# Side chains at a nanobody's interface with a DUF2000 protein

A loop proline, ringed by aromatic side chains from the binder, was the most distinctive residue of this site. It belonged to the target, a bacterial DUF2000 domain-containing protein, and the binder was a nanobody. Every verdict on binding here came from a computed assessment of predicted structures, with nothing measured.

Target sequence: MAGKLVIVVDEGLERGVAANVIGLLGISVGRHVEGIVGPDVVDASGISHRGMSTIGLPVLAADDEALNRLYQEASDHPGITVLDVTDAAVSSRDYDAYTQRLQDPERGWRPLGLALTGPRRQVDRLTGRLGLLR

Starting nanobody: QVQLQESGGGLVQPGGSLRLSCAASGFTLRYYYMSWVRQAPGEGREWVSSINGGGDKTWYADSVKGRFTIARDNVKNTLYLLMDSLKSDDTAVYYCAKYGSGRGREGLHYWGQGTQVTVSS

Folding the sequences together gives this model.
Amino acid sequence: MAGKLVIVVDEGLERGVAANVIGLLGISVGRHVEGIVGPDVVDASGISHRGMSTIGLPVLAADDEALNRLYQEASDHPGITVLDVTDAAVSSRDYDAYTQRLQDPERGWRPLGLALTGPRRQVDRLTGRLGLLR
Amino acid sequence: QVQLQESGGGLVQPGGSLRLSCAASGFTLRYYYMSWVRQAPGEGREWVSSINGGGDKTWYADSVKGRFTIARDNVKNTLYLLMDSLKSDDTAVYYCAKYGSGRGREGLHYWGQGTQVTVSS
């Protein structure tokens, strides 16, 4: 059974914020999902295009509770890899601030977007009720 | 629709114990980062304790560490604060808080009405 990758974002984000979250998740996916980036391609004019994802990255939308549920359930599920972008990540000016924000129990944090990868049936079970981000 | 209702406060002698409850409705408590916060008369709000969505991590302010325990019951959709060895400095209104969707720099919190704890001889 082939693996699956799905991105899920908070449906209430402003367009620019959602785009940033998806971009950050894409970077994490590229680093942590082995072999996902294909080879460079030379086009008919001889121009080289750097490799891109070899599989589709559908982007689904979730409300606040669904996103929190997915984060928790996917994190507890063997065989599912969870990559996240939180409000701590988006609100922090650098990685040290992000780290301190996540480690501060007074402030809390929540997911704004997730990338879920694993066996297709397990990913589908977790995300099957969600629609595409509009 | 999100509702939090604290209860279990009261008057207690120094060294006594109380269990505070926070009944949650409109959301599934176990999926959220939850906190207890208190406010003494004439003072700002003071963070007391937090529990993560999974329930496997808890945090405490230094002033209550070793004396207070945060817990939850997912079947009853209820958060608890078990308070032992109470001191006069613990006198405050205690609130539970849900971290939620937000737009600002830190997001939104939903608060209950609070329950009064008074520690007095």

Numbering ran sequentially along each chain and followed no antibody scheme. At the start, the binder's Tyr33, Trp47 and Trp59 surrounded that proline, the target's Pro105. The binder's CDR1 loop lay along a polar target helix from Asp64 to Glu73, while CDR3 reached toward the target's Asp87 and Arg110. Each mutant was made from the template, meaning the best design so far.

## 1. Glycine in place of Arg30 and proline in place of Gly54

The binder's Arg30, in CDR1, hydrogen-bonded through its backbone to the target's Gln72, which Gly54 in CDR2 only grazed. Benchmarked against the starting design, this mutant ranked higher for predicted binding and became the template.

Both contacts stayed as they were, so they did not explain the gain. Proline may have stiffened CDR2, but the two changes could not be judged separately.

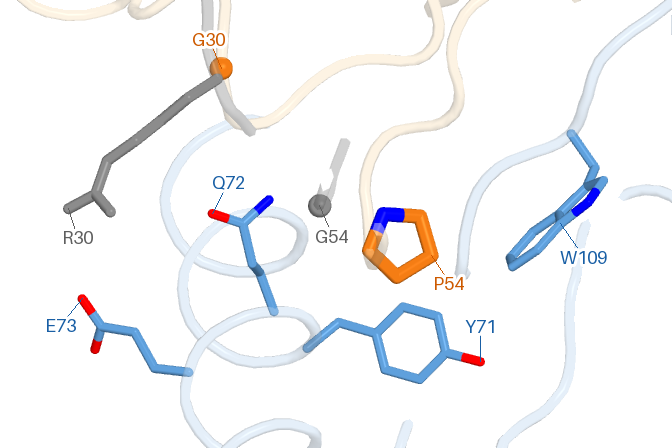
Glycine in place of Arg30 and proline in place of Gly54, with old side chains gray, new ones orange, and the target's Tyr71, Gln72, Glu73 and Trp109 blue. Only one of the repeated predictions is pictured each time, with dashes for its possible hydrogen bonds; the text follows the consensus of the predictions, so the two can differ.

## 2. Lysine in place of Phe27

Phe27, in CDR1, made only glancing contact with the target's Glu65. Relative to the template, lysine was predicted to be highly detrimental to binding.

The mutant could not be placed reliably on the target. A phenylalanine here commonly packs into the nanobody itself, so a charged replacement may have unsettled the loop.

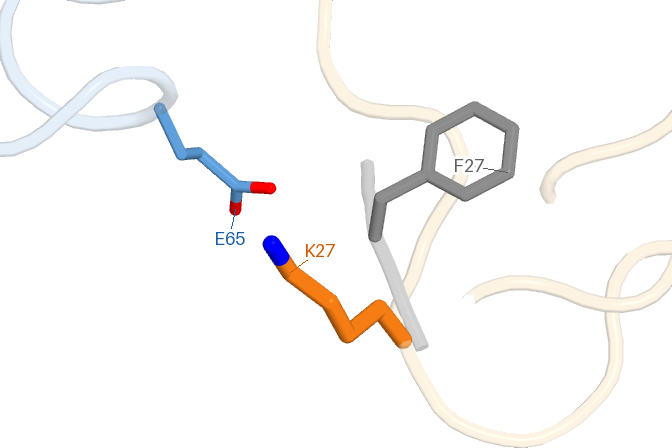
Lysine in place of Phe27, laid onto the template's pose beside the target's Glu65.

## 3. Arginine in place of Tyr99

Tyr99, in CDR3, hydrogen-bonded to the target's Asp87 and Arg101, and lay against Asp87 and the target loop from Arg107 to Arg110. Modelled engagement of the target waned sharply with arginine.

No dependable binding geometry emerged. Arginine might have paired with Asp87, but it probably could not replace a flat ring and its hydroxyl, especially among the target's own arginines.

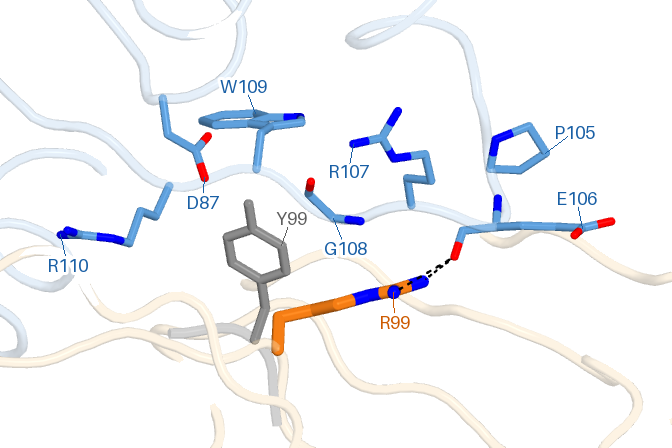
Arginine in place of Tyr99, with the target's Asp87 and Pro105 through Arg110.

## 4. Aspartate in place of Glu106

The binder's Glu106, in CDR3, formed a salt bridge with the target's Arg110 and rested against the like-charged Asp87. Under this change, predicted affinity held about steady, and the template kept glutamate.

Aspartate retained the salt bridge and now packed against Arg110, still close to Asp87. The balance of attraction and repulsion was apparently little altered.

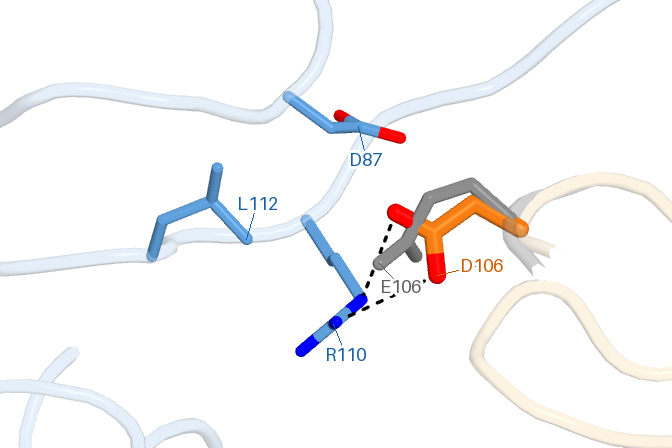
Aspartate in place of the binder's Glu106, with the target's Asp87, Arg110 and Leu112.

## 5. Aspartate in place of Tyr31

In the template, Tyr31 of CDR1 leaned on Glu65 and Arg69 of the target helix. Aspartate pushed predicted binding far downward.

The complex no longer had a trustworthy arrangement. A short carboxylate probably could not cover the helix as the ring had, and Glu65 may also have repelled it.

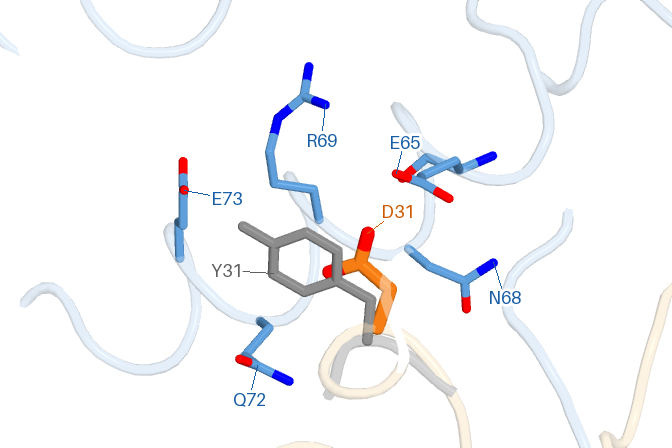
Aspartate in place of Tyr31, laid onto the template's pose near the target's Glu65, Asn68 and Arg69.

## 6. Glutamine in place of Tyr32

Tyr32, in CDR1, hydrogen-bonded to the target's Asp64 and Glu65 and nestled against Glu65 and Asn68. Compared with the template, the glutamine mutant ranked far lower for computed binding.

Its position on the target was uncertain. Glutamine can donate hydrogen bonds, but it likely lacked the reach and rigid packing surface of tyrosine.

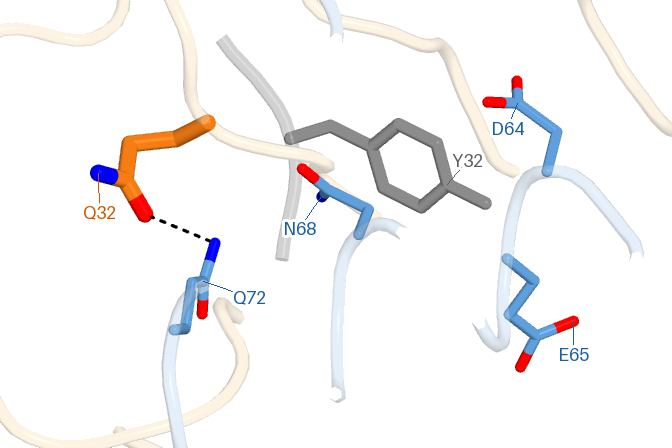
Glutamine in place of Tyr32, with the target's Asp64, Glu65, Asn68 and Gln72.

## 7. Asparagine in place of Tyr31

This change put a neutral amide where the binder's ring had met the target's Glu65 and Arg69. It was predicted to be strongly detrimental relative to the template.

No reliable complex was obtained. Since asparagine and aspartate fared alike, charge could not be the whole explanation, and loss of the ring was the likelier common cause.

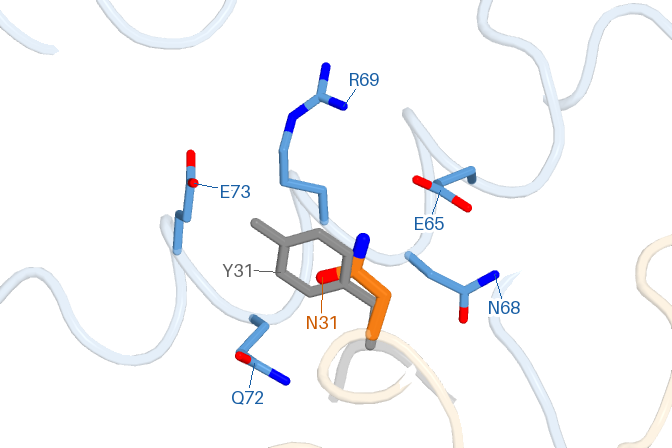
Asparagine in place of Tyr31, laid onto the template's pose near the target's Glu65, Asn68 and Arg69.

## 8. Aspartate in place of Gly53

Gly53, in CDR2, just brushed the target's Gln72 in the template. Predicted engagement by the aspartate mutant fell steeply.

The model settled on no convincing placement. The position may have had little room for a charged side chain, or needed a backbone conformation that glycine adopts most easily.

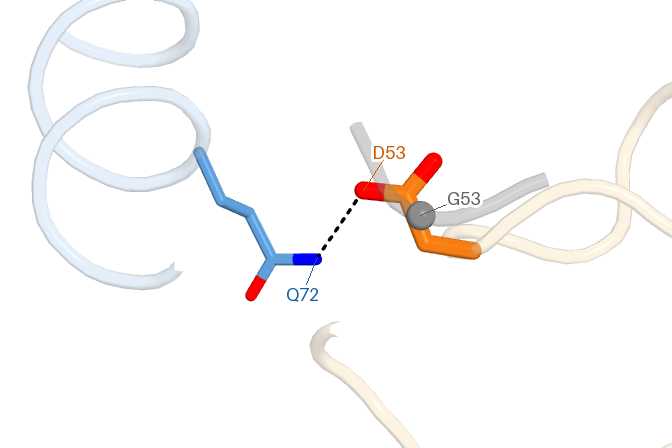
Aspartate in place of Gly53, beside the target's Gln72.

## 9. Serine in place of Tyr32 and aspartate in place of Glu106

The binder's Tyr32 touched the target's Asp64, Glu65 and Asn68, while the binder's Glu106 paired with the target's Arg110 near Asp87. Under these changes, expected affinity went far down.

The new contacts could not be read with confidence. The aspartate change alone had been roughly neutral, so suspicion fell on serine, which removed the ring from the target helix.

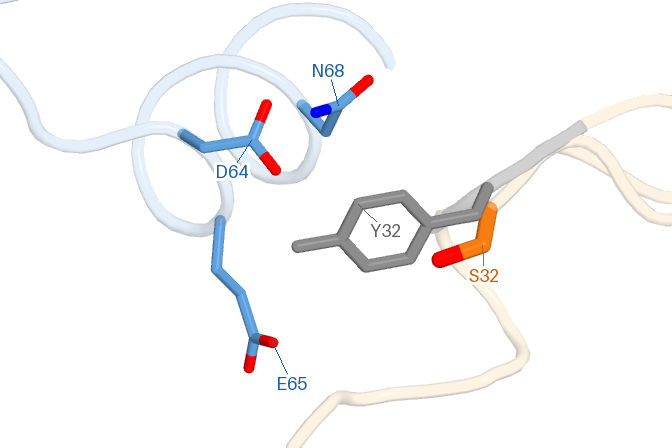
Serine in place of Tyr32, laid onto the template's pose with the target's Asp64, Glu65 and Asn68.

## 10. Threonine in place of Tyr99

The binder's Tyr99 linked the target's Asp87 and Arg101 while covering the loop around Gly108. Threonine drove computed binding sharply downward.

No credible pose remained. Threonine offered a hydroxyl, but presumably held it too near the backbone to reach the same partners, and had no ring to lay against the loop.

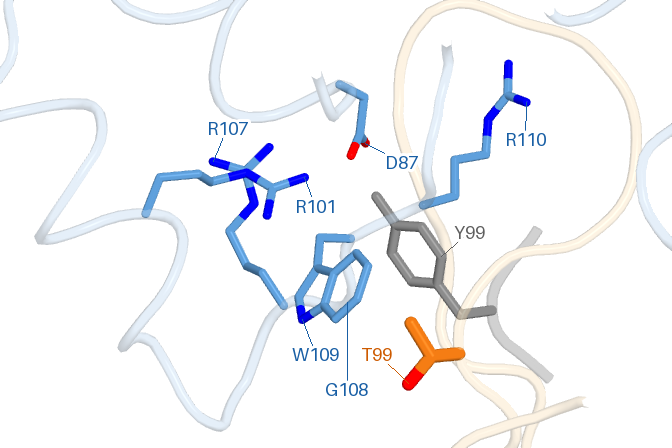
Threonine in place of Tyr99, with the target's Asp87, Arg101 and Arg107 through Arg110.

## 11. Arginine in place of both Tyr33 and Tyr99

Tyr33, in CDR1, hydrogen-bonded to the backbone of the target's Pro105 and touched Gly108. The binder's Tyr99 held the same loop, along with the target's Asp87 and Arg101. Against the template, the double mutant ranked far lower for predicted binding.

It had no well-defined position. Arginine at binder position 99 had been similarly damaging alone, so this mutant said little about position 33.

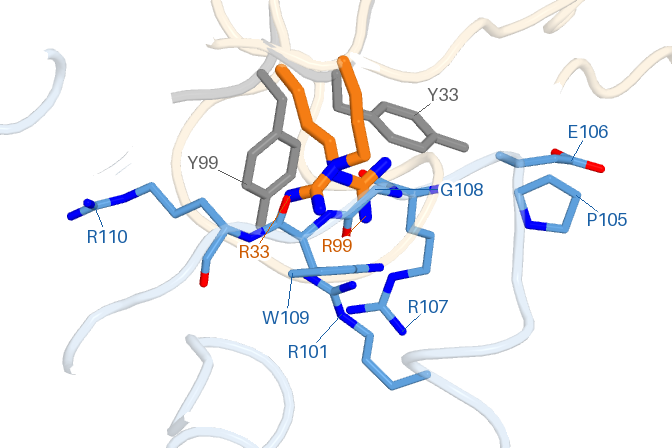
Arginines in place of Tyr33 and Tyr99, laid onto the template's pose with the target's Arg101 and Pro105 through Arg110.

## 12. Valine in place of Thr28

Thr28, in CDR1, hydrogen-bonded to the target's Glu65 through both backbone and side chain. Valine was predicted to be detrimental to binding, and the template kept threonine.

Valine preserved the backbone bond and packed against Glu65, but the side-chain bond vanished, as did the bond from the binder's Tyr32 to that glutamate. Because valine and threonine are similar in shape, the missing hydroxyl was the probable cause.

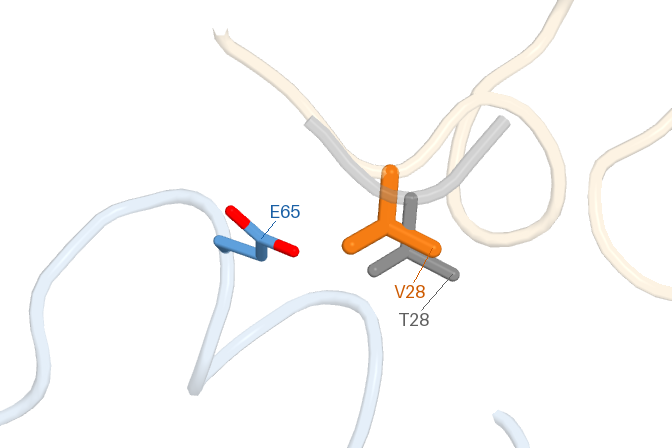
Valine in place of Thr28, beside the target's Glu65.

## 13. Tryptophan in place of His109

The binder's His109, in CDR3, had no consistent contact with the target. Modelled engagement intensified with tryptophan, and this mutant became the template.

The larger ring rested on the target's Gly108, where the absence of a side chain likely let it approach closely. The binder's Gly104 gained a backbone hydrogen bond to the target's Arg110, and the binder's Arg105 reached the target's Val17. These gains apparently outweighed the loss of Tyr32's hydrogen bond to the target's Glu65, Tyr33's contact with the target's Gly108 and Tyr99's with the target's Arg107.

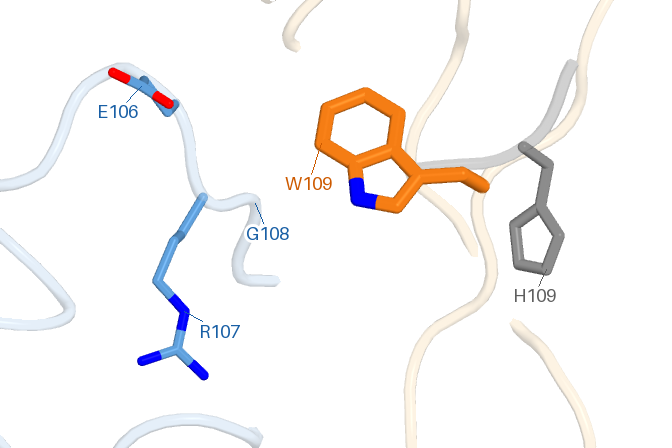
Tryptophan in place of His109, with the target's Glu106, Arg107 and Gly108.

## 14. Arginine in place of Gly30

Gly30, in CDR1, made a backbone hydrogen bond to the target's Gln72. With the starting arginine restored, predicted affinity stayed about level, and the template retained glycine.

Arginine made the same bond. A contact through the backbone seemed indifferent to which of these residues supplied it.

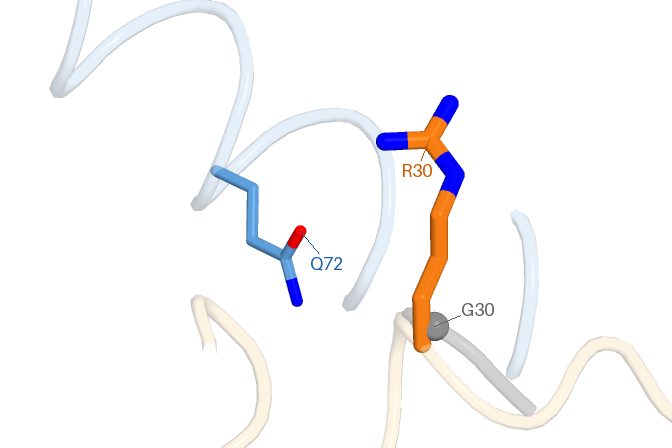
Arginine in place of Gly30, beside the target's Gln72.

## 15. Tyrosine in place of Arg105

The binder's Arg105, in CDR3, lay against the target's Val17. Tyrosine pushed predicted binding upward and was carried into the template.

It packed among the target's Val17, Asp87, Val90, Ser91 and Leu112. Its backbone also hydrogen-bonded to the target's Arg110, while the binder's Gly104 lost its bond to that residue. This largely nonpolar patch probably suited an aromatic ring better than a flexible, charged chain.

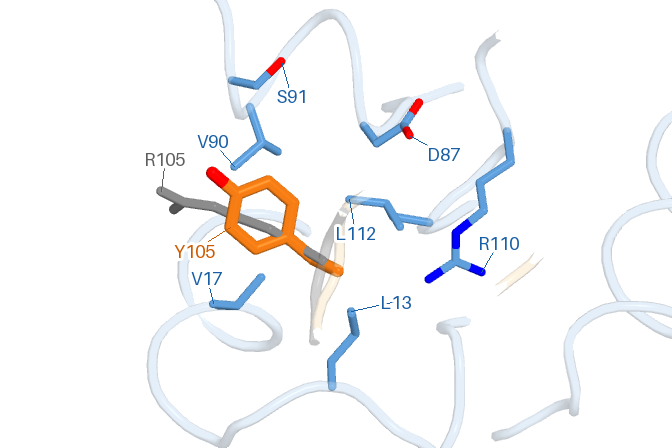
Tyrosine in place of Arg105, with the target's Leu13, Val17, Asp87, Val90, Ser91, Arg110 and Leu112.

## 16. Serine in place of Pro54

In this template, Pro54 of CDR2 sat against the target's Gln72. Benchmarked against it, the serine mutant ranked about equally for predicted binding, so proline stayed.

Serine hardly reached Gln72, suggesting that this packing mattered little. Neither Gly30 nor Pro54 of the binder had proved individually necessary in later templates, leaving the first mutant's gain unexplained.

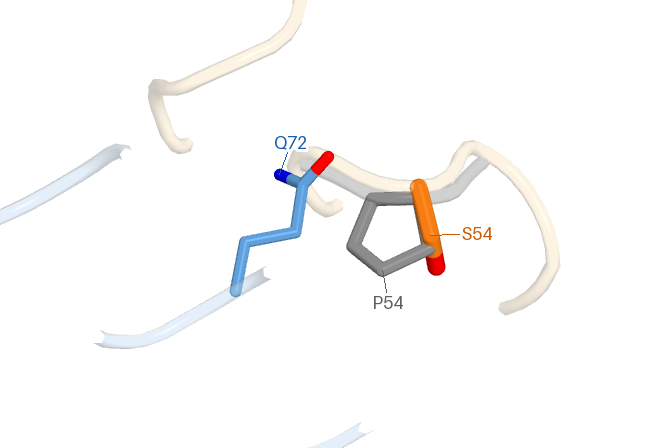
Serine in place of Pro54, beside the target's Gln72.

## 17. Leucine in place of Phe27

The binder's Phe27 still only skimmed the target's Glu65. Relative to the template, leucine was expected to be detrimental to binding, and it was not kept.

Leucine's own contact was just as faint, but the binder's Tyr32 lost its hydrogen bonds to the target's Asp64 and the Glu65 backbone, bonding to the Glu65 side chain instead. Phe27 therefore probably shaped CDR1, a role that hydrophobic leucine filled partly and lysine poorly.

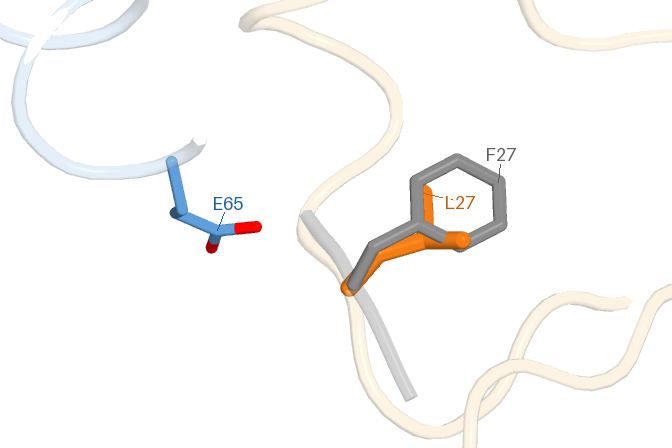
Leucine in place of Phe27, beside the target's Glu65.

## 18. Serine in place of Tyr32

The binder's Tyr32 now hydrogen-bonded to the target's Asp64 and the backbone of Glu65, and pressed against Glu65 and Asn68. Computed engagement waned greatly with serine, and the template stood.

The mutant could not be positioned with confidence. As with glutamine, a polar group seemed insufficient without the ring to pack against the helix and hold that group in place.

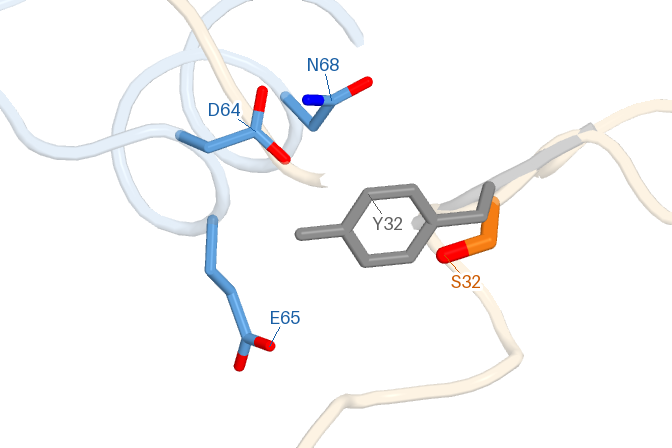
Serine in place of Tyr32, laid onto the template's pose with the target's Asp64, Glu65 and Asn68.

## What the target wanted from a binder

The best design was mutant 15, which differed from the start by Gly30, Pro54, Tyr105 and Trp109. It ranked far above the start for predicted binding, and its interface was modelled with confidence.

Final nanobody: QVQLQESGGGLVQPGGSLRLSCAASGFTLGYYYMSWVRQAPGEGREWVSSINGPGDKTWYADSVKGRFTIARDNVKNTLYLLMDSLKSDDTAVYYCAKYGSGRGYEGLWYWGQGTQVTVSS

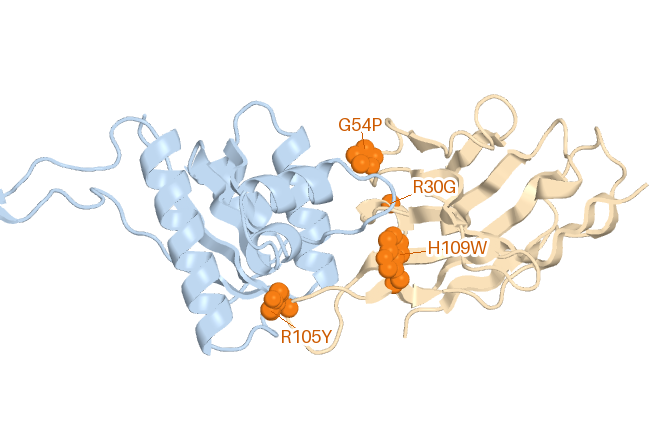
The whole final complex, with the target pale blue, the binder pale orange and the side chains that differ from the start as orange spheres.

The predictions favored aromatic side chains across the site. Along the target helix, they preferred tyrosines at binder positions 31 and 32, a threonine hydroxyl at 28 for the target's Glu65, and phenylalanine at 27, probably as a support. In CDR3, they favored tyrosine at 99 to bond with the target's Asp87 and Arg101, tyrosine at 105 for the patch around the target's Val17, Val90 and Leu112, and tryptophan at 109 over the target's Gly108. The binder's Tyr33, Trp47, Ser50 and Trp59 held the target's Pro105, although none was tested alone.

The models tolerated glycine or arginine at binder position 30, proline or serine at 54, and either acidic residue at 106. They argued against aspartate in place of Gly53, valine in place of Thr28, lysine or leucine in place of Phe27, and trading the tyrosines at 31, 32 and 99 for smaller polar or charged residues, even against so polar a surface.